Editing a minibinder against a SnoaL-like protein

The target is a SnoaL-like domain-containing protein from Xanthobacteraceae.

Target sequence: MDNATIISQLYESFARGDVTAVLERLDPAVEWFEAEGYPAVGGRHVGHAGVVEALSRVAADWDQLALIPDRFVAQDNCVIVLGVVSGSYRASRKSFRSRFAHEWLLRNGLVTLWRAHLDTALVREATTG

Starting minibinder sequence: MGLSPEELIKYIYRLVIMLKKNPKDMSPSQRRFIRSLIRYLLKELTKKSGNPDVVLLLELLLD

The predicted pose of the binder on its target:
Amino acid sequence: MDNATIISQLYESFARGDVTAVLERLDPAVEWFEAEGYPAVGGRHVGHAGVVEALSRVAADWDQLALIPDRFVAQDNCVIVLGVVSGSYRASRKSFRSRFAHEWLLRNGLVTLWRAHLDTALVREATTG
Amino acid sequence: MGLSPEELIKYIYRLVIMLKKNPKDMSPSQRRFIRSLIRYLLKELTKKSGNPDVVLLLELLLD
Repeated sequence: MDNATIISQLYESFARGDVTAVLERLDPAVEWFEAEGYPAVGGRHVGHAGVVEALSRVAADWDQLALIPDRFVAQDNCVIVLGVVSGSYRASRKSFRSRFAHEWLLRNGLVTLWRAHLDTALVREATTG
Repeated sequence: MGLSPEELIKYIYRLVIMLKKNPKDMSPSQRRFIRSLIRYLLKELTKKSGNPDVVLLLELLLD
């Protein structure tokens, strides 16, 4: 199975809420980089523990999260995914919508790095009351 | 490798409290996602603790 297919299936797993399927594809030492300006969770998280912590915090703060990929570009061990992300901040009830770019690096069919880029100004504005 | 039993219990507790605290404001998809996180963490806790009664009690708190 090629890397682009592996990553496409990961987005499908996220969409159906299958966290076990997502975590099983991640290397035990995966580096998980939430966009730096993303409130509370921005920065580096390591391993399955780091990913679970990041996912838990996002799930606590954001409702109606939708992650819609629309382009996959694969080369060697890297897959770049472009798309649209949206969500509502629970405390403010404000929403955002931003294009995203995700960098995925893989080795032996396991994800070793994920990095998110999006317009964190839009995200930050949604968190202000 | 992975989360310690103490970390697993901590995250399970936080996620269960979140499900019970504000169910009206939580969308069905967000609720499903949080339940999936809890079930994953419970499976991991079972593997590490070896005590299924603790895991069963935690699952009952989810309901």

All structures here, and all verdicts on whether an edit strengthens, weakens or preserves binding, are computed rather than measured.

Round 1. The Leu37Met edit, in the binder's second helix, is predicted to be neutral for binding. It replaces a branched hydrophobic side chain with a longer, more flexible one. Neither version of the binder can be placed reliably on the target, so there are no contacts to compare, and the starting design remains the running best.

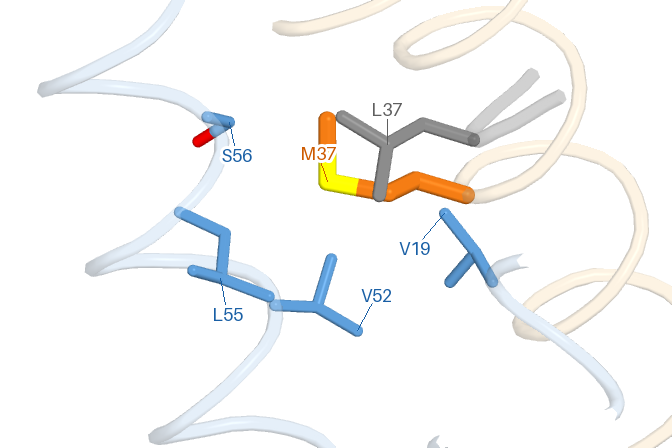
Leu37Met is shown with target Val19, Val52, Leu55 and Ser56, with the old side chain gray, the new one orange and the target residues blue. Here and below, any dashes link polar atoms that lie close in one sampled model; only those that persist from model to model count as bonds in the text.

Round 2. With Leu41Ile, also in the second helix, the modelled interface is likely as good as that of the running best. The edit keeps the side chain's size and moves its branch closer to the backbone. The binder's position on the target stays uncertain, and the edit is not kept.

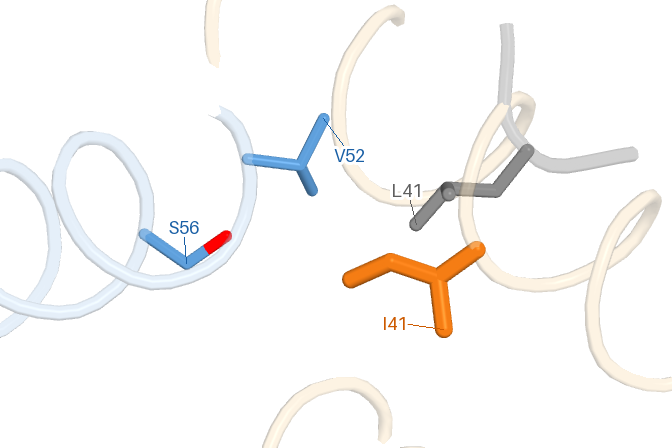
Leu41Ile is shown with target Val52 and Ser56.

Round 3. The predicted grip of the Leu3Met + Met26Phe + Gln30Lys variant on the target tightens greatly. The binder now takes up a well-defined position. Its Met3, in the N-terminal loop, makes a backbone hydrogen bond to target Glu53 and lies against both Glu53 and Arg57, whose side chains offer nonpolar stems beneath their charged tips. Binder Phe26, in a loop, and Lys30, in the second helix, make no lasting contact with the target. Met3 is thus the most visible contributor, but the gain cannot be assigned to any one of the three edits. All are carried forward.

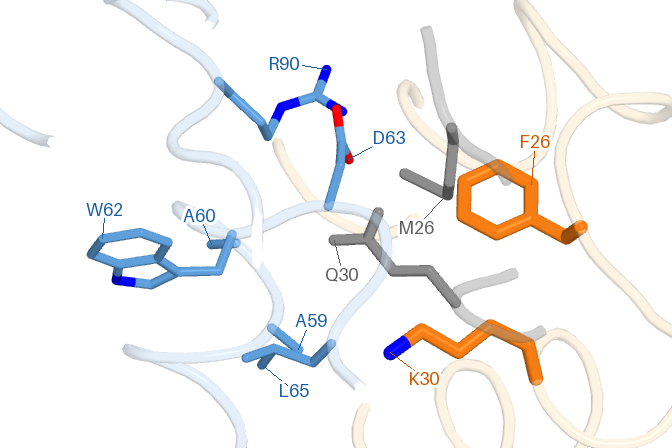
Met26Phe and Gln30Lys are shown with target Ala59, Ala60, Trp62, Asp63, Leu65 and Arg90.

Round 4. In the predictions, Glu7Gln + Leu37Glu appears to compromise binding severely. In the running best, Glu7 of the first helix forms a salt bridge with target Arg57, and Leu37 rests on a hydrophobic patch formed by target Val19, Val52 and Leu55. The variant has no dependable placement. Putting a carboxylate on that patch is a plausible cause, although removing the charge at position 7 may also contribute. Both edits are dropped.

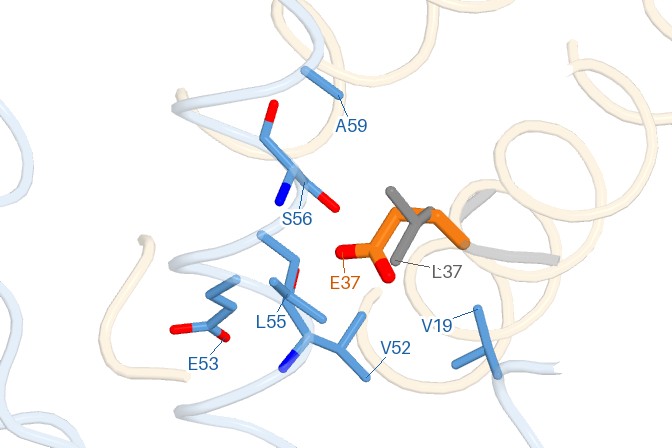
Leu37Glu is overlaid on the earlier design's pose, with target Val19, Val52, Leu55 and their neighbors.

Round 5. The Leu37Met variant of the running best is predicted to bind the target far worse. Leucine's contacts with target Val19, Val52 and Leu55 give way to an uncertain placement of the whole binder. Methionine is also hydrophobic, which suggests that the patch needs leucine's shape as well as its nonpolar character. The same edit is neutral in round 1, presumably because that design has no settled interface to lose. Leu37 stays.

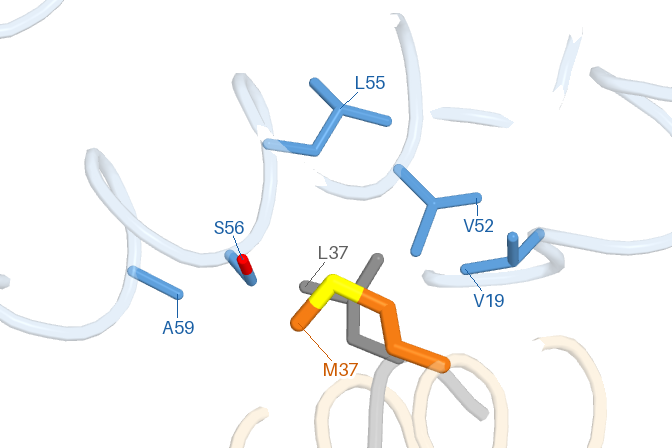
Leu37Met is shown with target Val19, Val52, Leu55, Ser56 and Ala59.

Round 6. The Ser29Tyr + Phe33Leu + Leu41Tyr combination hurts predicted binding badly. All three positions lie on the second helix. Before the edits, Ser29 hydrogen-bonds to the backbone of target Ala15 and touches Arg16, Phe33 nestles among target Phe14, Gly17, Val19 and Leu55, and Leu41 meets target Val52, Glu53 and Ser56. Afterwards no clear binding mode emerges. The two tyrosines may crowd the interface while the smaller leucine leaves a gap, but their effects cannot be separated. None is kept.

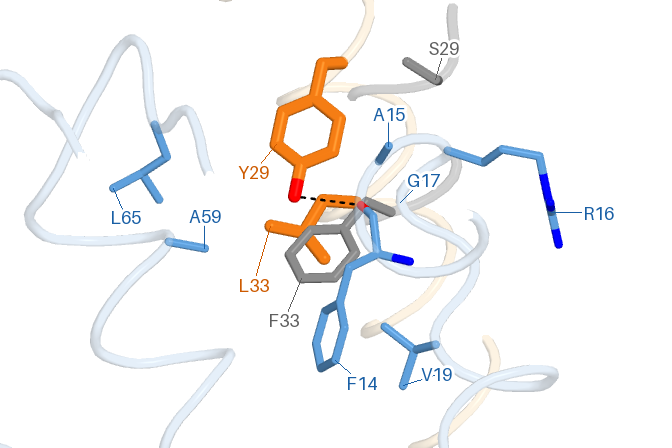
Ser29Tyr and Phe33Leu are shown with target residues including Phe14, Ala15, Arg16, Gly17 and Val19.

Round 7. The computed interface for Tyr11Leu is likely better than that of the running best. Tyr11, in the binder's first helix, lies against target Arg57 and Ala60, whereas leucine lies against Ser56 and Arg57. A compact aliphatic side chain may sit more comfortably on this target helix than a long aromatic one. The salt bridge from binder Glu7 to target Arg57 disappears, so it seems dispensable, at least in this setting. Tyr11Leu joins the running best.

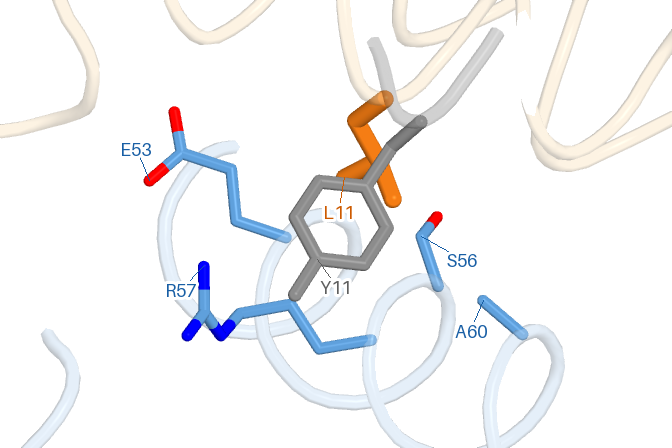
Tyr11Leu is shown with target Glu53, Ser56, Arg57 and Ala60.

Round 8. The modelled grip of the Asn22Asp + Tyr40Asp variant loosens sharply. Tyr40, in the binder's second helix, covers target Val19, Thr20, Leu23 and Val52 and hydrogen-bonds to Thr20, while aspartate reaches only Val52. In the binder's loop, Asn22 merely grazes target Arg90, and Asp22 has no persistent contact. Replacing a broad ring with a short, charged group on a largely nonpolar surface is the likelier cause, though the pair does not isolate it. Both edits are discarded.

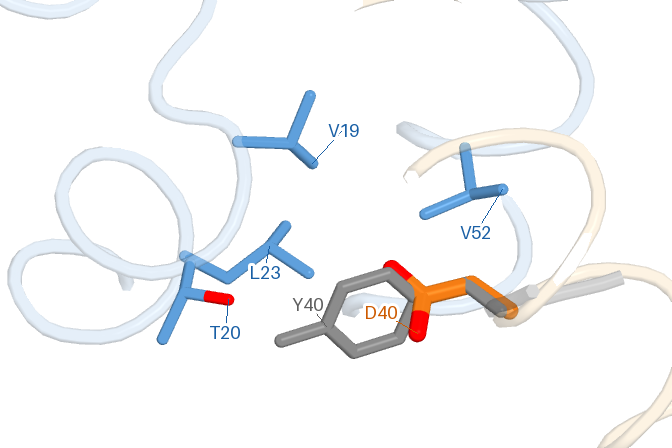
Tyr40Asp is shown with target Val19, Thr20, Leu23 and Val52.

Round 9. By computation, Arg14Met appears to weaken binding greatly. From the binder's first helix, Arg14 forms a salt bridge with target Asp61, hydrogen-bonds to the backbone of target Ala60 and leans on that same alanine. Methionine keeps the nonpolar contact but neither polar interaction. Binder Tyr40 also shifts, giving up target Val19 and its hydrogen bond to Thr20 for contacts with His48 and Ala49, including a hydrogen bond to the Ala49 backbone. The arginine therefore seems to help position the whole binder, and it is retained.

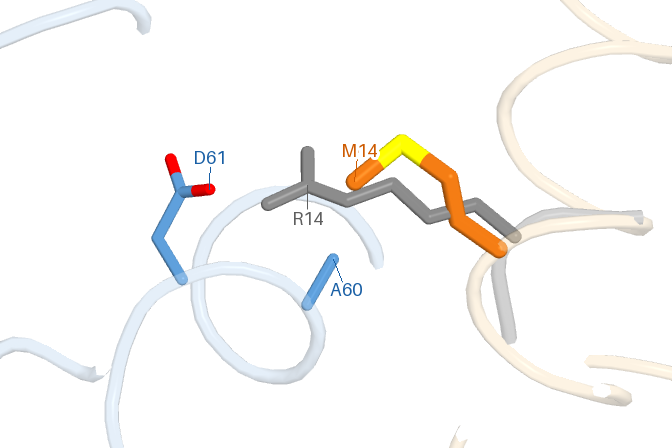
Arg14Met is shown with target Ala60 and Asp61.

Round 10. The Met18Glu + Lys30Phe + Leu41Asn variant is expected to bind the target worse. Glu18, in the first helix, adds a salt bridge to the contact that methionine makes with target Arg90. Binder position 30 only brushes the target, at Leu65 before and Arg90 after. Asn41 hydrogen-bonds to target Ser56 but gives up leucine's packing on Val52, Glu53 and Ser56. Elsewhere, binder Leu15 gains contact with target Ser56, and binder Arg32 meets target Asp18 while nearing the like charge of Arg16. Binder Met3 loses its hydrogen bond to target Glu53, and binder Leu37 and Tyr40 lose target Val52 and Val19, respectively. The new interactions apparently do not repay these losses, and the edits are dropped.

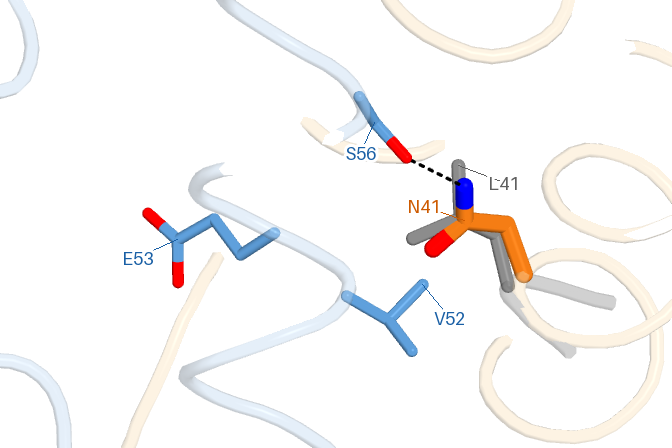
Leu41Asn is shown with target Val52, Glu53 and Ser56.

Round 11. The Ile34Trp + Tyr40His pair is predicted to hurt binding greatly. In the binder's second helix, Ile34 scarcely reaches target Ala59, while Tyr40 spans target Val19, Thr20, Leu23 and Val52. The variant cannot be positioned with confidence. Tryptophan may be too bulky for its place, or the smaller, more polar histidine may cover tyrosine's site poorly. The running best is unchanged.

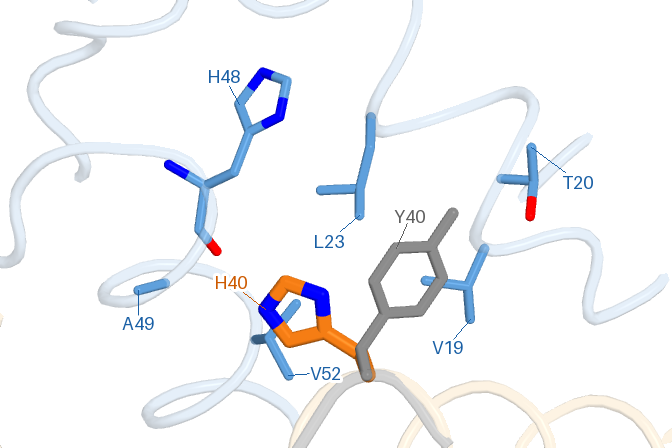
Tyr40His is overlaid on the earlier design's pose, with target Val19, Thr20, Leu23, His48, Ala49 and Val52.

Round 12. For Met3Tyr + Leu37His, the predicted interface is likely far worse than that of the running best. Beforehand, binder Met3 holds target Glu53, and binder Leu37 sits on target Val19, Val52 and Leu55. Afterwards the binder has no settled position. A polar ring probably suits that hydrophobic patch poorly, in keeping with rounds 4 and 5, although Tyr3 may share the blame. Neither edit is carried forward.

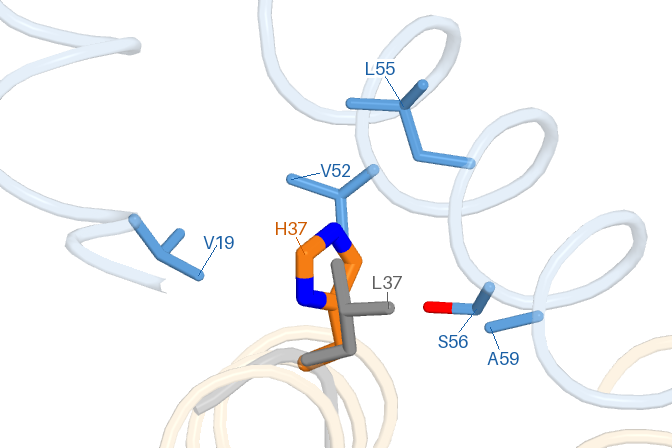
Leu37His is shown with target Val19, Val52, Leu55, Ser56 and Ala59.

Round 13. The computed grip of the Arg32Lys + Phe33Tyr variant tightens. Both edits are conservative and lie in the second helix. Lys32 stays against target Gly17 but lacks arginine's hydrogen bond to the backbone of target Arg16. Tyr33 keeps the ring's contacts with target Phe14, Gly17 and Val19 but leaves Leu55, and binder Leu37 loses touch with target Val52. These changes are all losses, so the contacts do not explain the gain. The two edits enter the running best together.

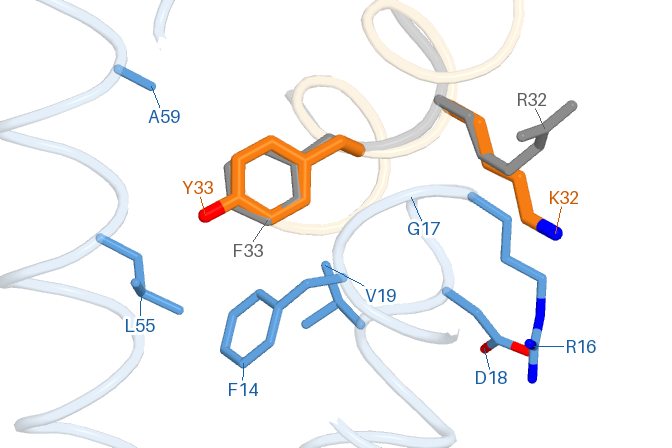
Arg32Lys and Phe33Tyr are shown with target residues including Phe14, Arg16, Gly17, Val19 and Leu55.

Round 14. As modelled, Leu8Phe + Leu37Gln + Leu41Arg appears to compromise binding heavily. Leu8, in the binder's first helix, only skims target Glu53. Binder Leu37 covers target Val19 and Leu55, and binder Leu41 covers target Val52, Glu53 and Ser56. The variant finds no reliable placement, plausibly because two well-packed leucines become polar or charged at once, though an effect of Phe8 cannot be excluded. All three leucines stay.

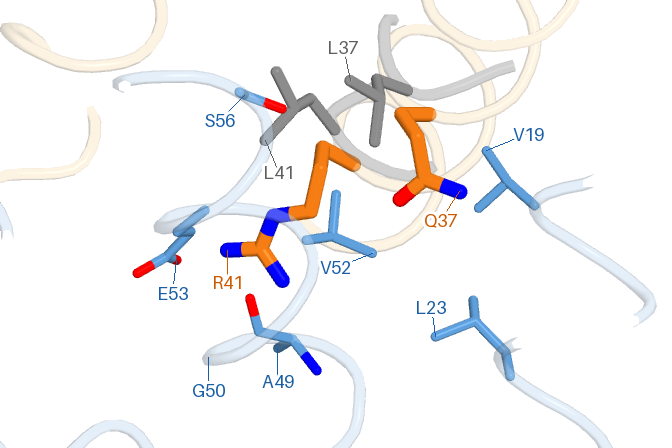
Leu37Gln and Leu41Arg are overlaid on the earlier design's pose, with target residues including Val19, Val52, Glu53 and Ser56.

Round 15. The Leu15Gln variant probably binds the target worse, according to the prediction. Leu15, in the binder's first helix, rests on target Ala59 and Ala60. Glutamine touches Ser56 and Ala60 instead, and binder Glu44 loses its contact with target Ala49. Alanine side chains offer an amide no hydrogen-bonding partner, which may be why leucine does better here. The edit is not kept.

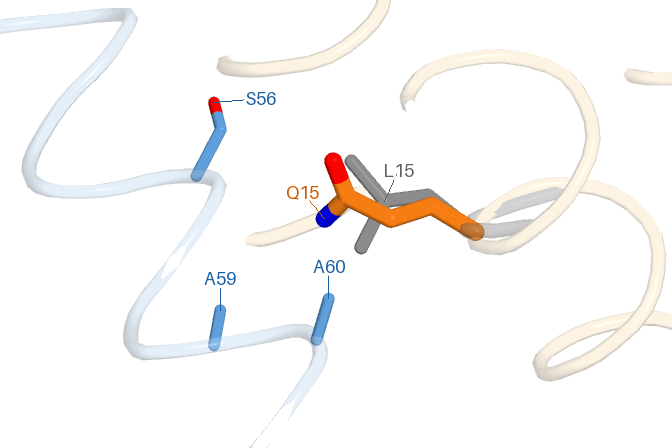
Leu15Gln is shown with target Ser56, Ala59 and Ala60.

Round 16. The Tyr40Phe edit is about neutral for predicted binding. Without its hydroxyl, the ring loses the hydrogen bond to target Thr20. It also leaves target Val19, keeps Leu23 and Val52, and picks up His48 and Ala49. Alongside the variants carrying aspartate or histidine here, this suggests that a large, mostly nonpolar ring matters more than the hydrogen bond. The running best keeps Tyr40.

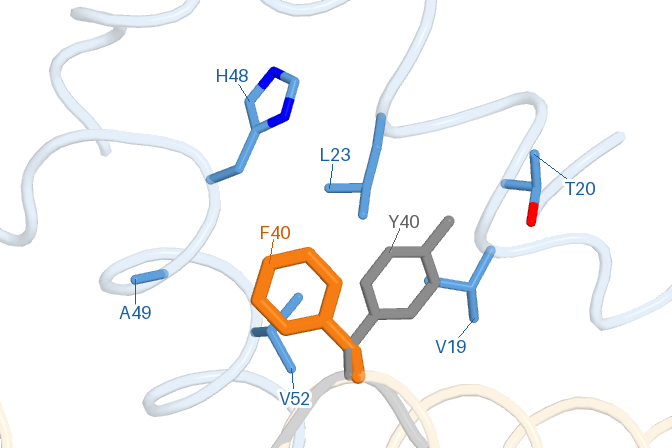
Tyr40Phe is shown with target Val19, Thr20, Leu23, His48, Ala49 and Val52.

The best design overall is the one from round 13, which carries Leu3Met + Tyr11Leu + Met26Phe + Gln30Lys + Arg32Lys + Phe33Tyr. Its interface is modelled with confidence, and it is predicted to bind far better than the starting design.

Final sequence: MGMSPEELIKLIYRLVIMLKKNPKDFSPSKRKYIRSLIRYLLKELTKKSGNPDVVLLLELLLD

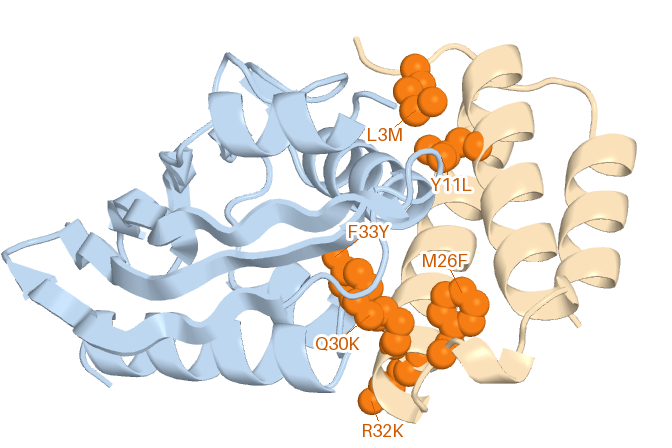
The final complex is shown with the target pale blue, the binder pale orange and the side chains that differ from the start as orange spheres.

Against this target, the predictions favor two binder helices that present a mostly hydrophobic face with one polar anchor. On the second helix, they favor leucine at 37 on target Val19 and Leu55, and tyrosine or phenylalanine at 40 on target Leu23 and Val52. Combined edits also point, less directly, to an aromatic ring at 33 beside target Phe14, Gly17 and Val19, best as tyrosine paired with lysine at 32, and to leucine at 41 on target Val52, Glu53 and Ser56.

On the first helix, the predictions favor arginine at 14 as the anchor to target Asp61 and the Ala60 backbone, with leucines at 11 and 15 along target Ser56 to Ala60. Methionine at 3 extends the interface to target Glu53 and Arg57, although its benefit is seen only together with binder Phe26 and Lys30. The changes to avoid are removing the anchoring arginine, replacing Leu37 even with methionine, and trading the packing at binder positions 15, 37, 40 or 41 for strongly polar or charged side chains, even when these bring a new hydrogen bond.